This site asks a small helical binder to cover a patch of mixed chemistry, where aliphatic side chains on strands and helices lie among amides and charged groups. Burying the nonpolar surface risks stranding those polar groups without partners. The target is the large ribosomal subunit protein bL25 from Desulfovibrionales, possibly just one domain of it.

Target sequence: MSEVASLQLSQRKELGKGPSSRMRTQGLVPGVYYNAQGENISFAVANVALGKAFEKVRYSKMIELHIDVDGKIEKRNALFKSLVAHPVKRRYEHVDFVGIELDKEVQVAIPLRVTGRSKGVVLGGKLETYKEEILVRCLPTAIPDAITFDITNLNIGDKVFVDDLQMPADVKAVFDRNYLVLSILAGRAKTEEEEQENNNDN

The starting binder, 81 residues long: DRELEEILEEFYDPDDEDMIEVLALGRINYRLIRKKFKNNPDVLREYRDEVRRILEETSDPDEIYDRFMALYDRFVARYEQ

Here is the predicted structure of the unmutated complex.
Amino acid sequence: MSEVASLQLSQRKELGKGPSSRMRTQGLVPGVYYNAQGENISFAVANVALGKAFEKVRYSKMIELHIDVDGKIEKRNALFKSLVAHPVKRRYEHVDFVGIELDKEVQVAIPLRVTGRSKGVVLGGKLETYKEEILVRCLPTAIPDAITFDITNLNIGDKVFVDDLQMPADVKAVFDRNYLVLSILAGRAKTEEEEQENNNDN
Amino acid sequence: DRELEEILEEFYDPDDEDMIEVLALGRINYRLIRKKFKNNPDVLREYRDEVRRILEETSDPDEIYDRFMALYDRFVARYEQ
Repeated sequence: MSEVASLQLSQRKELGKGPSSRMRTQGLVPGVYYNAQGENISFAVANVALGKAFEKVRYSKMIELHIDVDGKIEKRNALFKSLVAHPVKRRYEHVDFVGIELDKEVQVAIPLRVTGRSKGVVLGGKLETYKEEILVRCLPTAIPDAITFDITNLNIGDKVFVDDLQMPADVKAVFDRNYLVLSILAGRAKTEEEEQENNNDN
Repeated sequence: DRELEEILEEFYDPDDEDMIEVLALGRINYRLIRKKFKNNPDVLREYRDEVRRILEETSDPDEIYDRFMALYDRFVARYEQ
């Protein structure tokens, strides 16, 4: 497996001045890199490379940027902050990167992955998911691919809150209040057979 | 750089969007390489020769992408040694 994804960027001031639409017709995507030290670098990146990098790292894995700064290639560790796709055409419009440091925690939104099949759903209930991502704080090297939660033992009427989630090692959920993540709702009216089965399961 | 652009011009096709995109990758990679090896014209010529060889050997944009990335990585590693 590749260790760290990388991406080559070129500062926009070295590409000359032109409308952003001319850049995109040349297969380039404009973007900005910024960090906590106050750096702000406008750049261009090849659309094909951007897409391949995003497929590997999305918003949750670190990427190493190669940027021409002060006449030298410098490397910057970063996360994707935003990626804007064209609503119709097969290309990207804009990308933002935020610089990170390997020894400092970051906050990232991590996909929630539900596993198992709920007892309540088997009996006619409906799984309702209210959050598809969970905000966490961790070091960049500890960022998980997903937060998993097994719903096998959930019954109709059960609710899962962010505090109920099991975080991976060195990862903490970030929230102001213990919000609802998912629940098992009553579906349609049960048949007599389903009601009898539920009573027998006592 | 004019010399790399002359090579890329031979393979440019305004109706082939995938080729346009991989040629753009080649330009960005070369600009970084040129800054690393600005005092080594023989190294820059070697790099440009490899770019031409890749484009002569294949017309598959996915293969060109992979080979351009490998070429870039090989030269960056050479400089850092």

Every structure and effect on binding here is a model's prediction, presumably a reasonable guess, but not a measurement.

The binder docks through helices 2 and 4. Each round mutates the reference, meaning the best design so far, and is judged against it.

## Round 1: R31K

Arg31, on binder helix 2, rests against the target's Leu15. Shortening it to lysine is predicted to be harmless, with no real change, and the reference stands. Lys31 only grazes the target's Ser10, so the Leu15 contact probably contributes little.

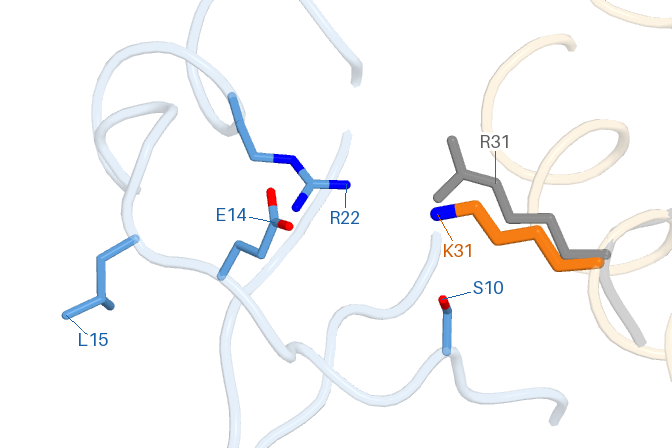
R31K near the target's Ser10, Glu14, Leu15 and Arg22, with the old side chain gray, the new one orange and target residues blue. Only one of the repeated predictions is pictured each time, with dashes for its possible hydrogen bonds; the discussion ignores those that don't recur across predictions.

## Round 2: L32W

Next along the helix, Leu32 nestles among the target's Gln8, His66, Asp68 and Ile73. Tryptophan here is predicted to be severely damaging. The model cannot place the variant convincingly, perhaps because the indole is too bulky for a space that leucine already fills.

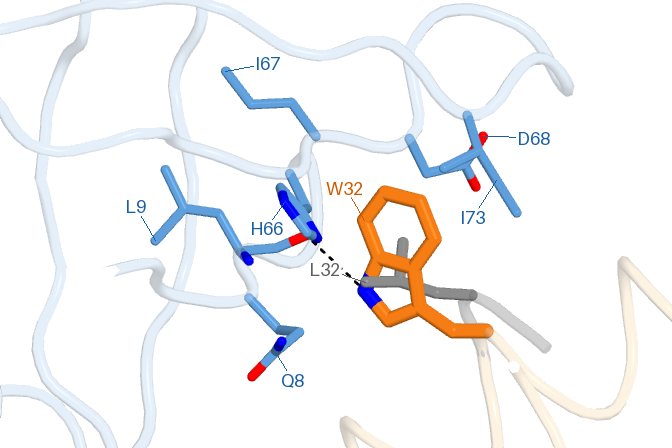
L32W with the target's Gln8, His66, Asp68 and Ile73.

## Round 3: K36L

Lys36, also on helix 2, leans on the target's Ile73. The change to leucine is predicted to be helpful, and K36L enters the reference. Leu36 keeps the same partner, and a branched hydrocarbon likely suits that isoleucine better than a flexible, charged chain.

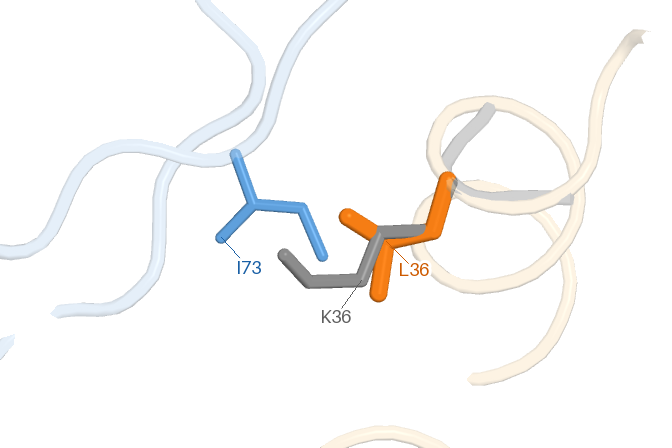
K36L beside the target's Ile73.

## Round 4: E80I

On binder helix 4, Glu80 forms a salt bridge with the target's Lys75. Isoleucine in its place is predicted to be very harmful. No reliable docking emerges, which suggests that the charge pair helps position this end of the binder.

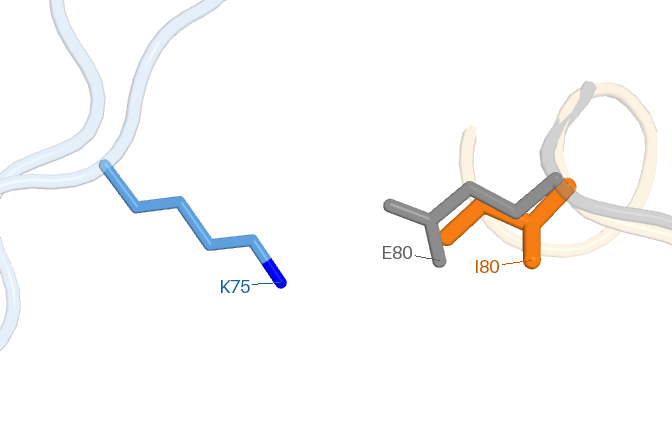
E80I beside the target's Lys75.

## Round 5: E21L

Glu21, on helix 2, hydrogen-bonds to the target's Asn47 and lies against both it and Val48. The leucine mutation is predicted to be strongly damaging. Leu21 touches the target's Gly27 instead, and binder Ile28 loses the target's Val45. A new salt bridge from binder Glu17 to target Arg91 does not compensate. Leucine cannot accept a hydrogen bond, so a polar anchor has probably been lost.

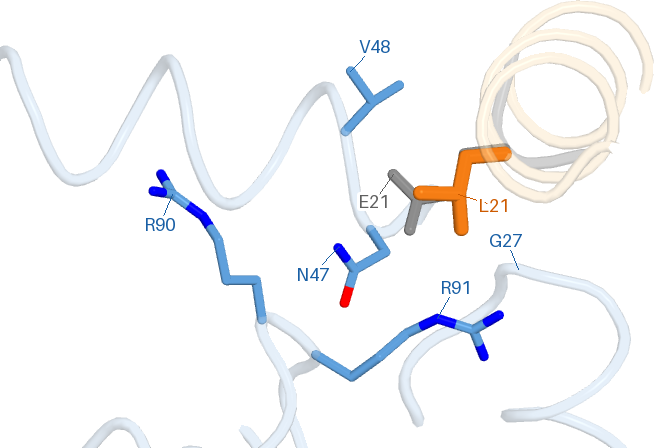
E21L with the target's Gly27, Asn47 and Val48.

## Round 6: E9A and I20L

Glu9, on binder helix 1, has no lasting target contact, while Ile20 on helix 2 sits against the target's Gln26. Together the mutations are predicted to be harmful. Ala9 stays clear of the target and Leu20 only brushes Gln26. Looser packing could be responsible, but so could an effect of Ala9 within the binder.

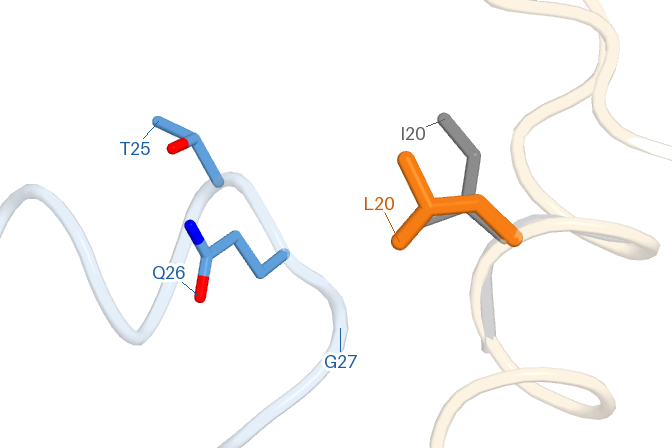
I20L with the target's Thr25, Gln26 and Gly27.

## Round 7: E21R and Y65T

This round pairs Glu21, the partner of target Asn47 and Val48, with Tyr65 on helix 4, which covers the target's Val48, Ala49 and Lys52. The combination is predicted to be highly damaging, and the binder finds no dependable placement. Reversing a charge and removing an aromatic surface are both plausible causes, and they cannot be separated here.

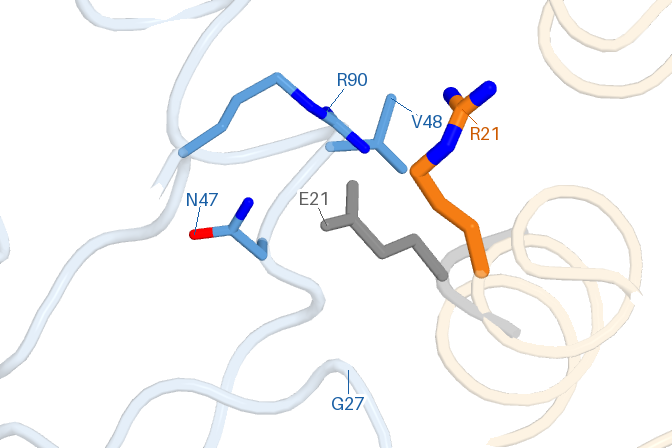
E21R, overlaid on the earlier design's pose, with the target's Gly27, Asn47, Val48 and Arg90.

## Round 8: N29Y

Asn29, on helix 2, just reaches the target's Gln8. Tyrosine is predicted to be very harmful here. The docking becomes uncertain, possibly because the ring crowds a glutamine already surrounded by binder Ile28, Leu32, Met69 and Tyr72.

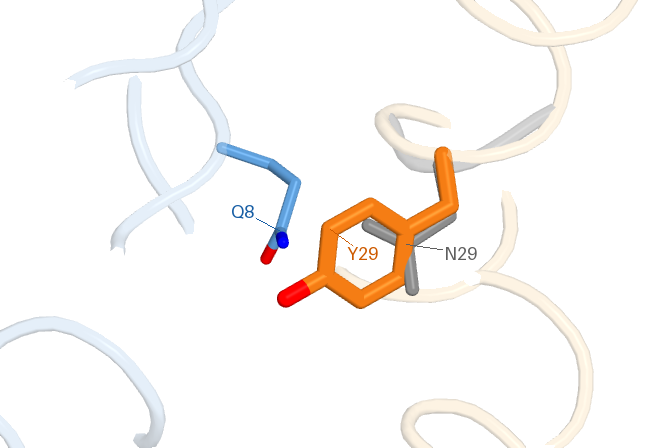
N29Y, overlaid on the earlier design's pose, beside the target's Gln8.

## Round 9: D18I and E21K

Two helix 2 acids change: Asp18, which pairs with the target's Arg90, and Glu21, which bonds to its Asn47. The result is predicted to be severely damaging, with no trustworthy arrangement of the complex. Removing both carboxylates and adding a positive charge near target arginines is probably unfavorable, though neither mutation can be singled out.

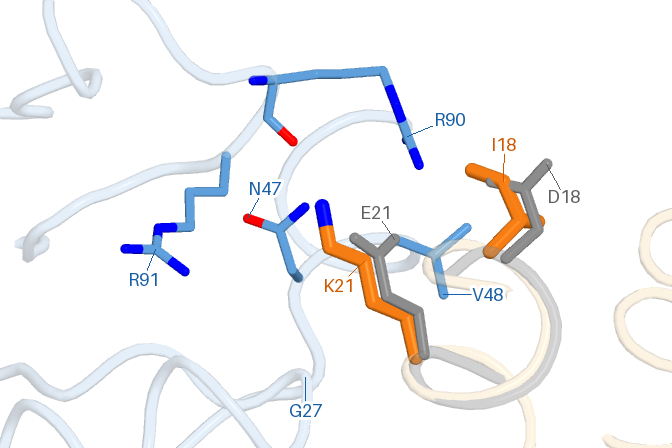
E21K and D18I, overlaid on the earlier design's pose, with the target's Asn47, Val48, Arg90 and Arg91.

## Round 10: E17Q and K35A

On helix 2, Glu17 skims the target's Arg90, while Lys35 forms a salt bridge with its Glu14 and touches Asp68 and Gly71. This pair is predicted to be advantageous, and both mutations join K36L in the reference.

Gln17 lightly touches the target's Arg24, Thr25, Gly27 and Arg91. Ala35 meets target Lys72, and binder Leu32 gains target Ile67. Meanwhile, binder Arg31 loses its hold on the target's Glu14 backbone and Leu15, and binder Ile28 leaves target Leu28. The helix may settle differently against the strands, but the credit cannot be divided between the mutations.

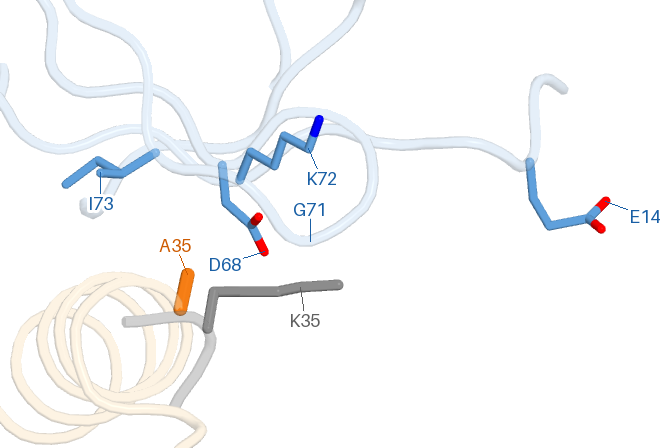
K35A with the target's Glu14, Asp68, Gly71 and Lys72.

## Round 11: I20T

Binder Ile20 still lies against the target's Gln26. Threonine is predicted to be tolerated, making no clear difference, so the reference keeps isoleucine. Thr20 retains the contact, and binder Ile28 regains target Leu28. Both side chains branch at the beta carbon, unlike leucine, so shape may matter more here than hydrophobicity.

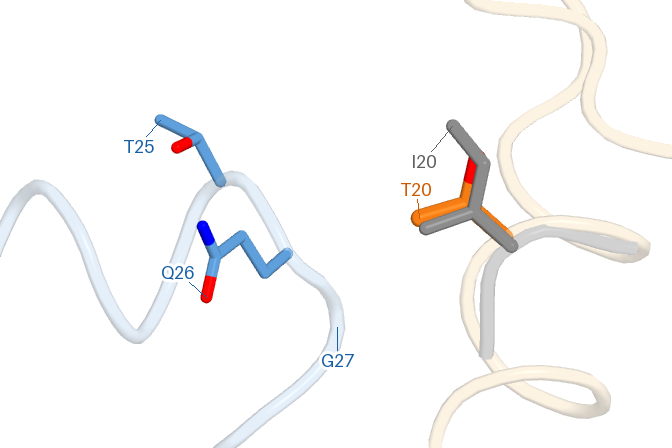
I20T with the target's Thr25, Gln26 and Gly27.

## Round 12: E21W and Y72F

Glu21 now hydrogen-bonds to the target's Asn47 and the backbone of Val48. Tyr72, on helix 4, touches the target's Gln8 and His66 and hydrogen-bonds to the latter. Mutating both is predicted to be very harmful.

Trp21 spreads across the target's Asn47, Val48, Arg90 and Arg91, while Phe72 keeps only Gln8. Neither retains its hydrogen bonds, and binder Ile28 and Leu32 lose some strand contacts. Added surface apparently cannot replace the polar bonds, though each mutation's share is unknown.

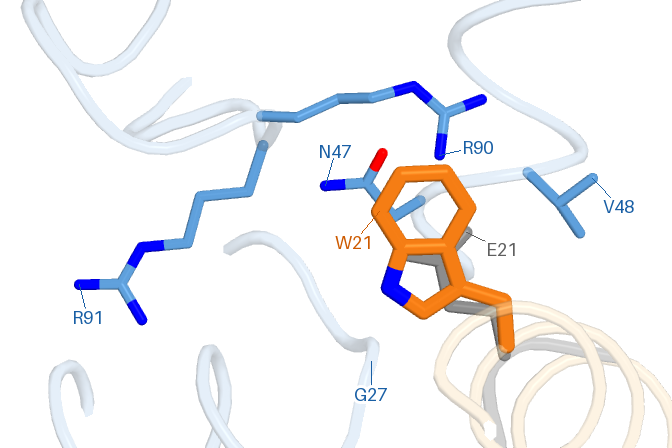
E21W with the target's Asn47, Val48, Arg90 and Arg91.

## Round 13: E80Y

Binder Glu80, paired with the target's Lys75, becomes tyrosine. The mutation is predicted to be damaging. Tyr80 makes only glancing contact with target Ile73. As with isoleucine, the missing negative charge is the likely reason.

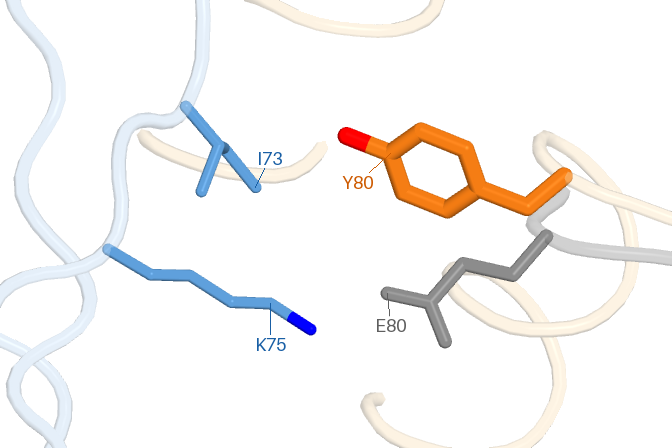
E80Y with the target's Ile73 and Lys75.

## Round 14: V22I and L32F

On helix 2, Val22 grazes the target's Val48, and Leu32 sits among its Gln8, His66, Ile67, Asp68 and Ile73. Enlarging both is predicted to be strongly harmful.

Ile22 remains peripheral. Phe32 adds the target's Leu9, but binder Ile28 loses that residue, and binder Glu21 loses its packing and backbone bond to target Val48. The ring may displace the helix, which would fit the tryptophan result, although V22I could contribute.

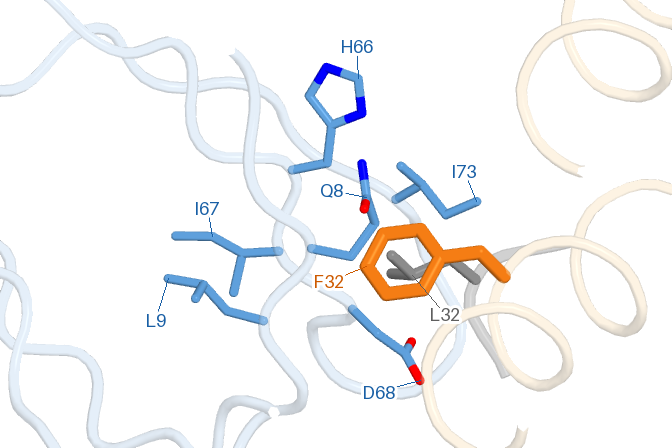
L32F with the target's Gln8, Leu9, His66, Ile67, Asp68 and Ile73.

## Round 15: N29Q

Binder Asn29, at the fringe of the target's Gln8, is lengthened by one methylene. The mutation is predicted to be helpful and joins the reference. Gln29 both rests against Gln8 and hydrogen-bonds to it. The extra reach probably brings the amides together without tyrosine's bulk.

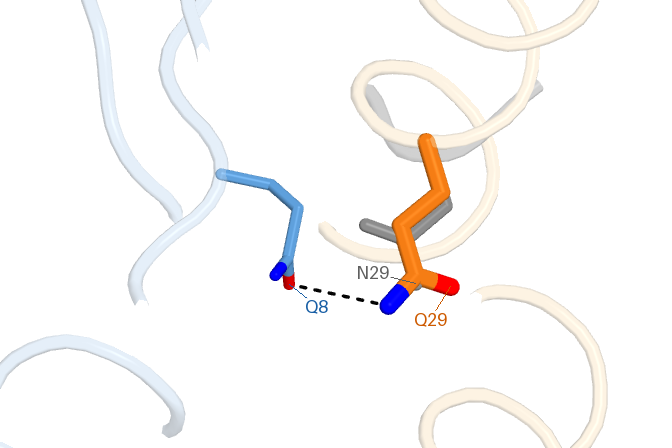
N29Q beside the target's Gln8.

## What this target wants

The best design carries E17Q, N29Q, K35A and K36L. It is predicted to be far better than the start, with a confidently modelled interface.

Final sequence: DRELEEILEEFYDPDDQDMIEVLALGRIQYRLIRALFKNNPDVLREYRDEVRRILEETSDPDEIYDRFMALYDRFVARYEQ

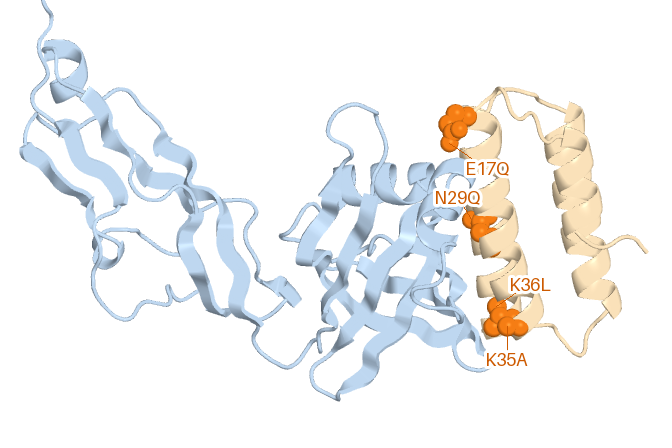
The final complex, with the target pale blue, the binder pale orange and side chains that differ from the start as orange spheres.

The predictions favor aliphatic side chains over the target's strands: binder Leu25 on Ala46, Ile28 across Gln8 to Ser10, Leu32 by His66 to Asp68, and Leu36 on Ile73. They also favor matched polar partners: binder Glu21 for target Asn47 and the Val48 backbone, Gln29 for Gln8, and Glu80 for Lys75. Binder Tyr65 covers the target helix at Val48 and Tyr72 bonds to His66, though neither is tested alone.

Binder positions 20 and 31 accept threonine and lysine, respectively, and Gln17 and Ala35 are favored as a pair. The predictions argue against aromatic rings at binder positions 29 and 32, and against giving up the glutamates at 21 and 80.